Student: The target is a DUF7079 domain-containing protein from Burkholderiaceae: MLDGLSQNDREFIWEVMSEFFVDTEIDYDFEARRLGNFPREVLQEIFFREVAPVCGPNFLTPVPPIWLGFDAKLVKREINDLLARRKQSVARRLLCEANILFYRFWLRDTWKAVEAALERTLAAQGAKEPR

The starting minibinder is: MNHEKAAFEPMMFFYLKQYNRLKAQGDDEKAEEFKKAYDEVERKYNRGEYDDDEAIIDAYLEFVRMIRIVLLQ

Co-folded model of the target and the binder:
């Protein structure tokens, strides 16, 4: 699924996507323009399988701790730790898959907003490039 | 930030959300089932019981069971 991405590309995507989980106004178009070079299917899988499990809890607590932006180094470390723990046992894998399914449902409108911004970005790029 | 806590926040959030909904509907007895589920996950997490894979599987199975209760309403 992600076999066409360098680690630098994945880490960049992680940093950008963490901005969709802050407890302030989110500029979907600004962030989507930063993601425009990556396939939609790849972005969707990274969003739900890697970023949401780490950053999504910010939306689930009564007092979200992240208001203005995530620490990119912390997000990288936490996602790498998640991916390593996913491999530790069948029990850990099952819990992770259940959480991914929960976030696919819970954040479906957030993802629709991201997709709409990605579509607007593509449309704007097509308008600039003559046939 | 402790990654293990993040792994249990979706089920705890689900239980709290259903508790609040059922309380608003006046179904105090069913609401209490979800509150107890929330409290049990929190307690077990705080006591380090989820270092045991069997405890994780039990929590996952309870989560599925409680979801099915909501879907059958």
């Amino acid at each position: 699924m992600l076999d066409g991405l360098s680690q630098n590309d994945r880490e960049f995507i992680w940093e950008v996507m963490s901005e969709f989980f802050v407890d302030t106004e989110i500029d979907y178009d600004f962030e989507a323009r930063r993601l425009g070079n990556f396939p939609r299917e790849v972005l969707q899988e990274i969003f739900f399988r890697e970023v949401a499990p780490v950053c999504g809890p910010n939306f689930l607590t009564p007092v979200p701790p992240i208001w203005l932006g995530f620490d990119a180094k912390l997000v990288k470390r936490e996602i790498n730790d998640l991916l390593a723990r996913r491999k530790q046992s069948v029990a850990r894998r099952l819990l992770c898959e259940a959480n991914i399914l929960f976030y696919r449902f819970w954040l479906r409108d957030t993802w629709k907003a991201v997709e709409a911004a990605l579509e607007r970005t593509l449309a704007a790029q097509g308008a600039k490039e003559p046939r | 930030m402790n990654h293990e806590k993040a792994a249990f926040e979706p089920m705890m959030f689900f239980y709290l959300k259903q508790y609040n909904r059922l309380k608003a509907q006046g179904d105090d007895e069913k609401a209490e089932e979800f509150k107890k589920a929330y409290d049990e996950v929190e307690r077990k997490y705080n006591r380090g019981e989820y270092d045991d894979d069997e405890a994780i599987i039990d929590a996952y199975l309870e989560f599925v069971r409680m979801i099915r209760i909501v879907l059958l309403q």

Where do they meet?

Tutor: On a mostly helical target surface, where L95, A98, F102, F105 and W106 offer nonpolar patches and R85 and R92 positive charge. The binder uses its first and third helices. All structures and binding outcomes here are computed predictions, not measurements. Each trial alters one binder residue in the reference, the best design so far.

Student: Is H3→M a predicted downgrade from the starting design?

Tutor: No, essentially a lateral move. In the first helix, H3 rests against target R85, while methionine finds no steady partner. That contact seems dispensable here, and H3 stays.

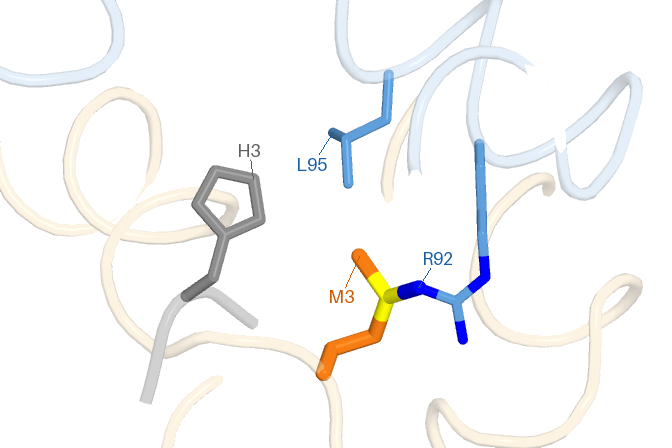
H3→M near target R92 and L95, old binder overlaid on the new pose, with the old side chain gray, the new orange and target residues blue. In every panel, a dashed line is a polar contact in that particular model; the text follows the consensus of the predictions, so the two can differ.

Student: With D51→E, is the binder expected to hold on as well?

Tutor: Yes, and far better, so this becomes the reference. Loop residue D51 grazes target R92, while glutamate has no steady contact. Elsewhere, binder F14 gains target F102 and F105, and binder I57 gains target L94, though some polar links disappear. The binder may settle differently, but the glutamate's own contacts don't explain the gain.

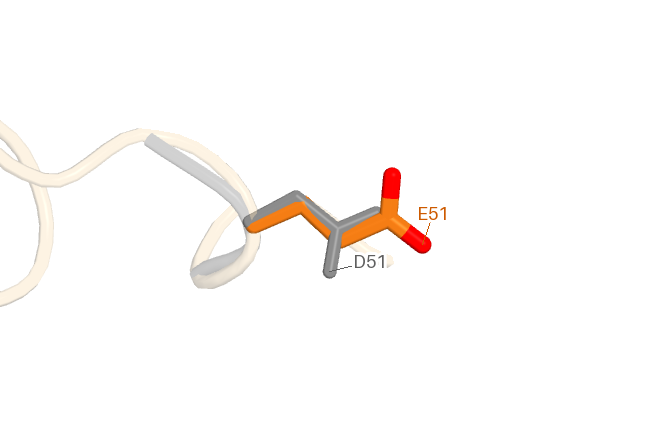
D51→E, with the old binder overlaid on the new pose.

Student: Claim: F14→D makes a better predicted binder. Agree?

Tutor: Disagree; it is far worse, and F14 stays. This first-helix ring lies against target F102 and F105, whereas the aspartate variant has no reliable pose. Burying a charge against aromatic rings is probably too costly.

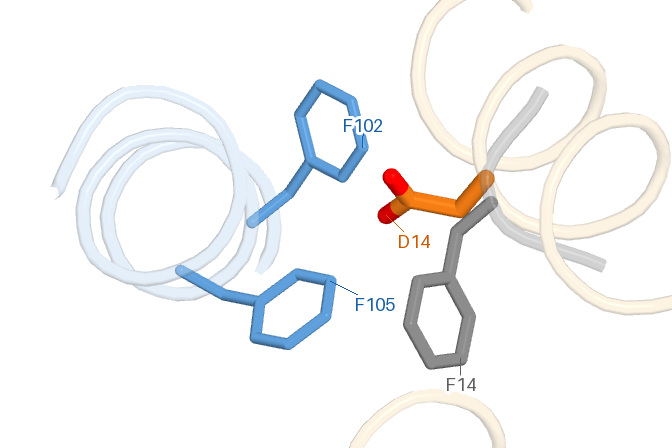
F14→D beside target F102 and F105, with the variant overlaid on the earlier pose.

Student: True or false: A6→Q would outperform the reference in the prediction.

Tutor: True, and Q6 is carried forward. Neither side chain steadily touches the target from this first-helix position, so contacts leave the improvement unexplained.

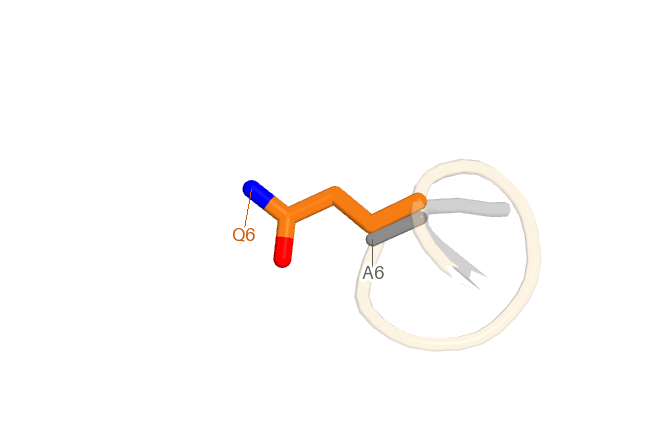
A6→Q on the binder.

Student: Is P10→N a predicted improvement or a regression?

Tutor: An improvement, and it joins the reference. Proline packs against target L60, N99, F102 and Y103. Asparagine keeps F102 and hydrogen-bonds to N99 and Y103, while binder H3, E4 and A7 gain contacts. The new bonds might help, as might relieving the first helix of a proline, which interrupts backbone hydrogen bonding.

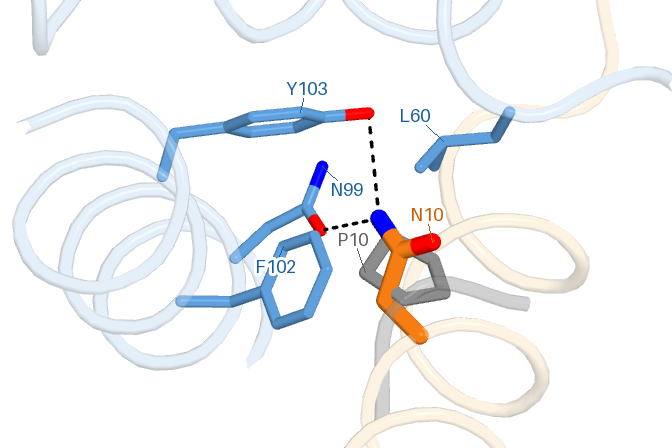
P10→N among target L60, N99, F102 and Y103.

Student: If built, would F14→A be expected to beat the reference?

Tutor: Probably not; it falls far short, so F14 remains. Alanine touches target F102 but misses F105, and binder V70 loses F105 too. This patch apparently needs bulk as well as nonpolar character.

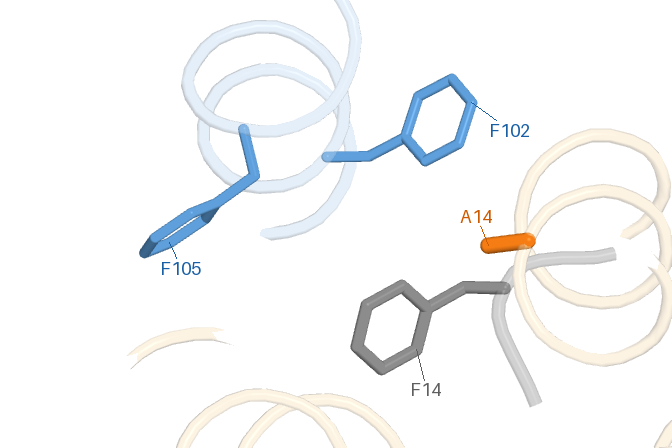
F14→A beside target F102 and F105.

Student: Should I67→M count as a computed downgrade?

Tutor: No, an upgrade, and the new reference. From the third helix, isoleucine reaches target L101; the longer, flexible methionine spans L101 and F105, plausibly covering the patch better. Binder H3 also gains hydrogen bonds to target D81 and the E78 backbone, although binder I57 and Y60 each shed some packing.

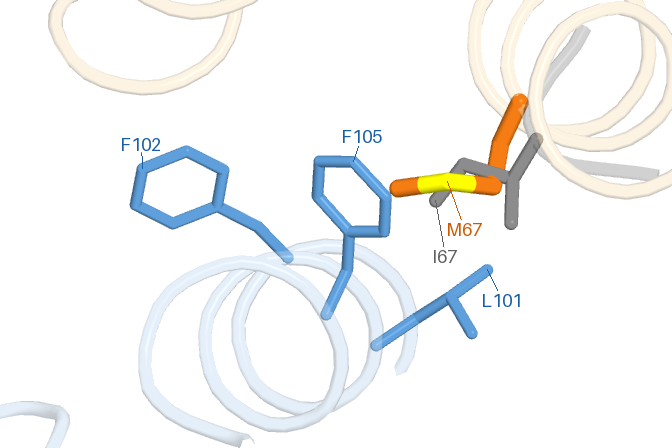
I67→M near target L101, F102 and F105.

Student: Does the modelled hold survive N10→A?

Tutor: Yes, about equally well, and N10 stays. Alanine keeps target F102 but cannot hydrogen-bond to N99 or Y103. Those bonds therefore look optional, suggesting the earlier gain owes more to removing proline.

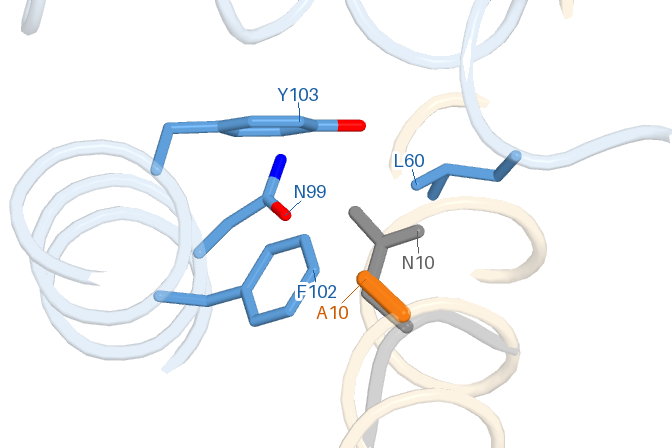
N10→A among target L60, N99, F102 and Y103.

Student: Suppose I claim that F8→R improves predicted binding.

Tutor: I disagree; it is far worse, and F8 is retained. Phenylalanine in the first helix covers target L95, while arginine makes no steady contact. Binder Q6 gains hydrogen bonds, but H3 loses its links to target E78 and D81. A charged side chain probably suits that leucine poorly.

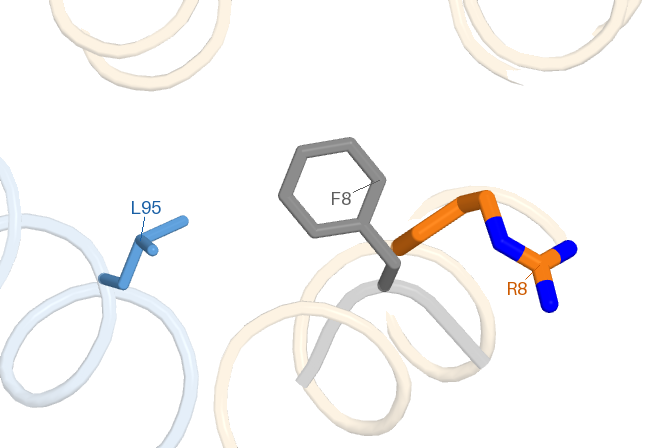
F8→R beside target L95.

Student: True or false: H3→F comes out ahead in the prediction.

Tutor: False, it underperforms badly, so H3 stays. Phenylalanine cannot make histidine's hydrogen bonds to target E78 and D81. It keeps target L82 and reaches L95, C96 and N99 as the pose shifts. Methionine is tolerated before those bonds form, so their loss, the ring's bulk or both may be responsible.

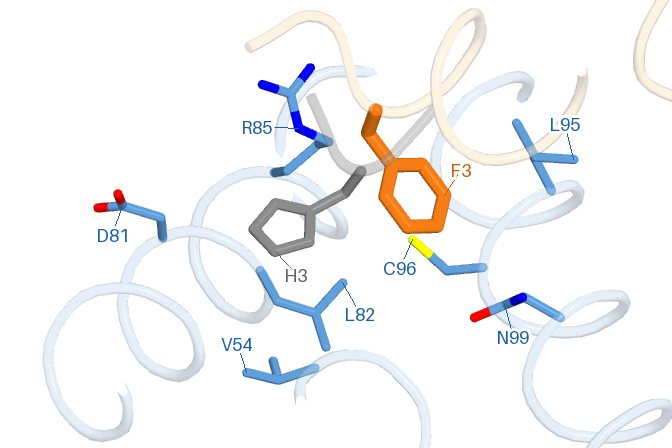
H3→F among target V54, D81, L82, R85, L95, C96 and N99.

Student: Is M67→Y a step forward or back in computed binding?

Tutor: Neither; it performs on par, and M67 remains. Tyrosine also spans target L101 and F105, adding a hydrogen bond to the L101 backbone, but binder F63 and L71 lose contacts. Either long side chain seems adequate.

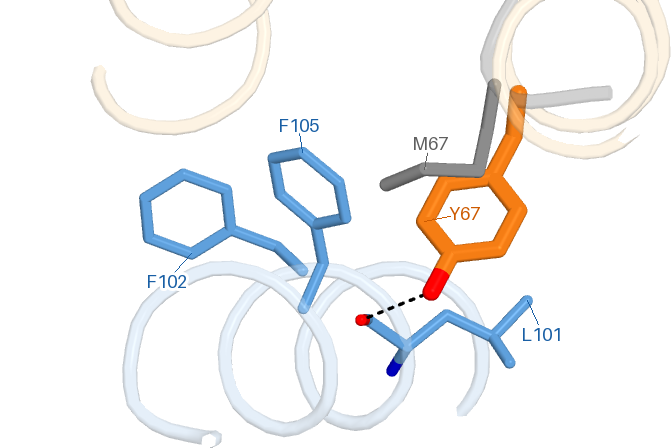
M67→Y near target L101, F102 and F105.

Student: Would an F14→L variant be expected to beat the reference?

Tutor: Probably not; they are even, and F14 stays. Leucine preserves packing on target F102 and F105, though binder L71 loses F105. Alongside aspartate and alanine, this suggests a need for nonpolar bulk, aromatic or otherwise.

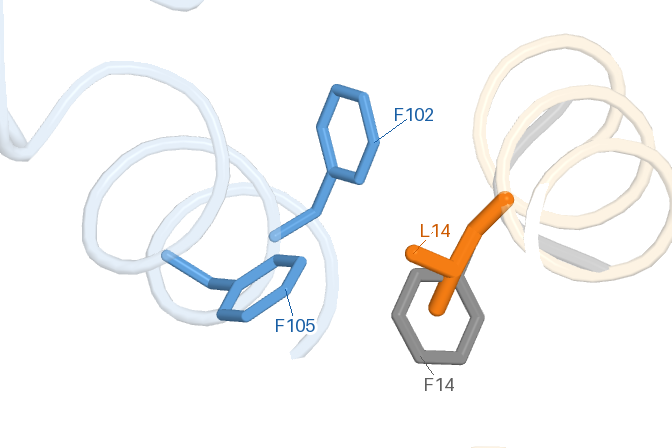
F14→L beside target F102 and F105.

Student: Does the prediction make V70→I a downgrade?

Tutor: Yes, a large one, so V70 is kept. Late in the third helix, valine touches target F105; isoleucine has no steady contact. The pose shifts, and distant binder M1 and H3 lose their hydrogen bonds. Perhaps the extra carbon does not fit the original arrangement.

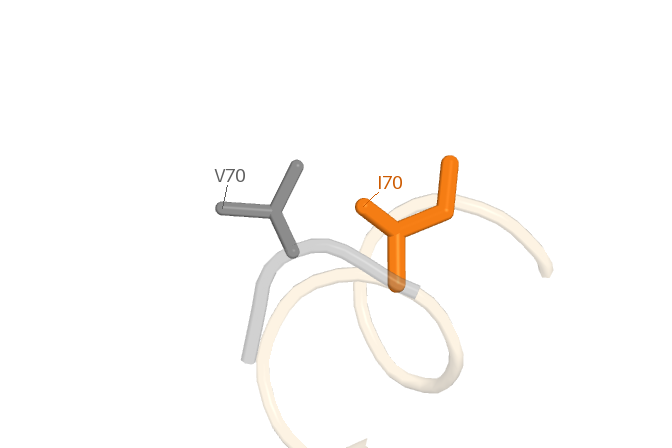
V70→I, with the old binder overlaid on the new pose.

Student: With M67→G, is the predicted grip as good?

Tutor: No, it holds on less well, and M67 stays. Glycine gives up target L101 and F105, and binder F63 and L71 lose packing on them too. Removing the side chain likely leaves a gap and may loosen the helix.

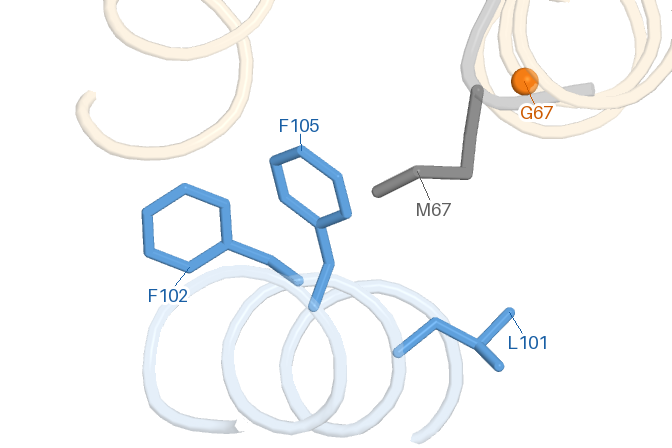
M67→G near target L101, F102 and F105.

Student: Agree or disagree: Y60→I is predicted to bind better.

Tutor: Disagree; it is about equal, so Y60 remains. In the third helix, tyrosine rests on target L94 and A98. Isoleucine keeps both and adds L95, while binder F63 loses target L101. Nonpolar packing appears sufficient, without the ring or hydroxyl.

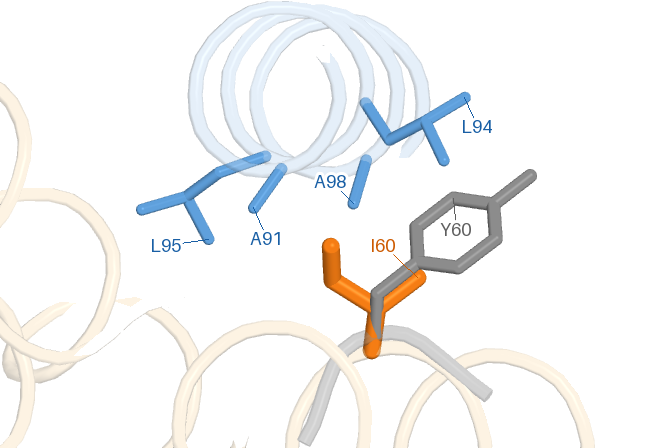
Y60→I near target A91, L94, L95 and A98.

Student: True or false: E4→F outperforms the reference in modelled binding.

Tutor: False, the two tie, and E4 stays. This first-helix glutamate forms salt bridges with target R85 and R92 and touches L95. Phenylalanine packs against those same residues, while binder E51 and D53 gain polar links to R92. These gains may offset the lost bridges.

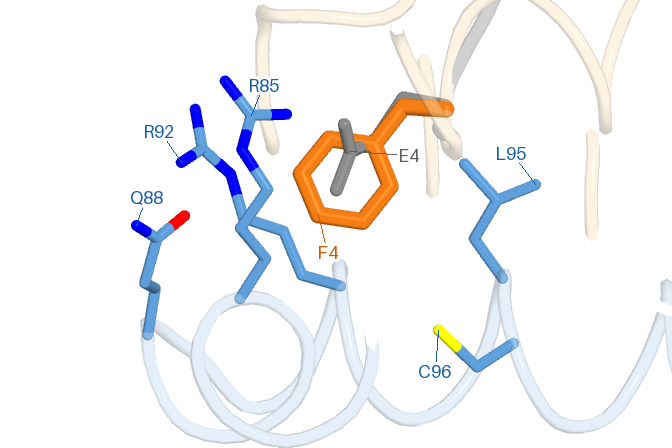
E4→F among target R85, Q88, R92, L95 and C96.

Student: Is M11→W a predicted gain or loss?

Tutor: Neither, and M11 is retained. From the first helix, methionine only brushes target L95 and A98, while tryptophan packs against them. There is apparently room for the ring, but no clear reward.

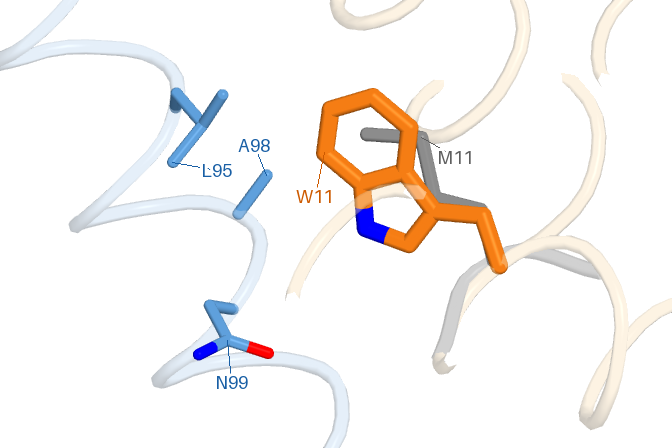
M11→W near target L95, A98 and N99.

Student: If E51→D were built, would you expect it to beat the reference?

Tutor: Probably not; they are level, so E51 stays. In this design either acid forms a salt bridge from the loop to target R92. The large early benefit of glutamate thus seems to depend on the surrounding sequence.

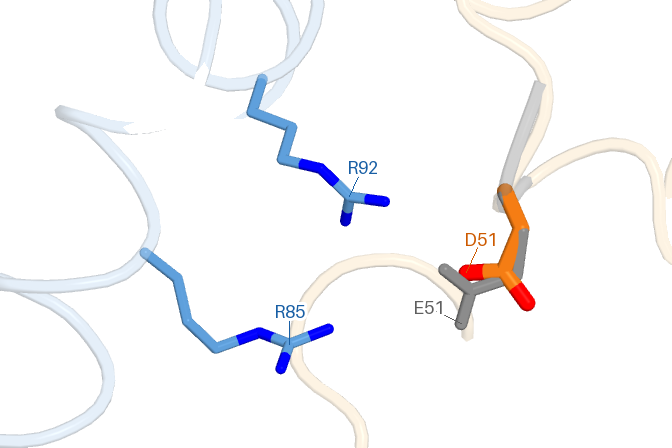
E51→D near target R85 and R92.

Student: Which design is best overall?

Tutor: The one combining D51→E, A6→Q, P10→N and I67→M, which has a confidently modelled interface and is predicted to bind far better than the start: MNHEKQAFENMMFFYLKQYNRLKAQGDDEKAEEFKKAYDEVERKYNRGEYEDDEAIIDAYLEFVRMMRIVLLQ

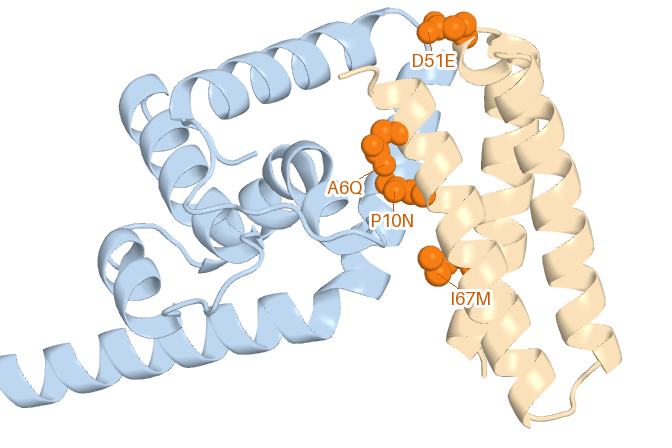
The final complex, with the target pale blue, the binder pale orange and side chains differing from the start as orange spheres.

Student: What does this target want from a binder?

Tutor: The predictions favor nonpolar coverage of target L95, L101, F102 and F105. On the binder, that means F8, a bulky hydrophobe such as phenylalanine or leucine at 14, a long side chain such as methionine or tyrosine at 67, and compact valine at 70. Binder F13, K17, I56 and F63 also contribute packing, but are untested.

Binder H3 suits target E78 and D81 in the final pose, and either acid at 51 pairs with target R92. Glutamine is preferred to alanine at 6, and asparagine or alanine works at 10, where proline looks less suitable. Positions 4, 11 and 60 accept the hydrophobic replacements tried, without clear benefit.

The predictions disfavor arginine at 8, aspartate or alanine at 14, glycine at 67, and the enlargements H3→F and V70→I, which both shift the pose.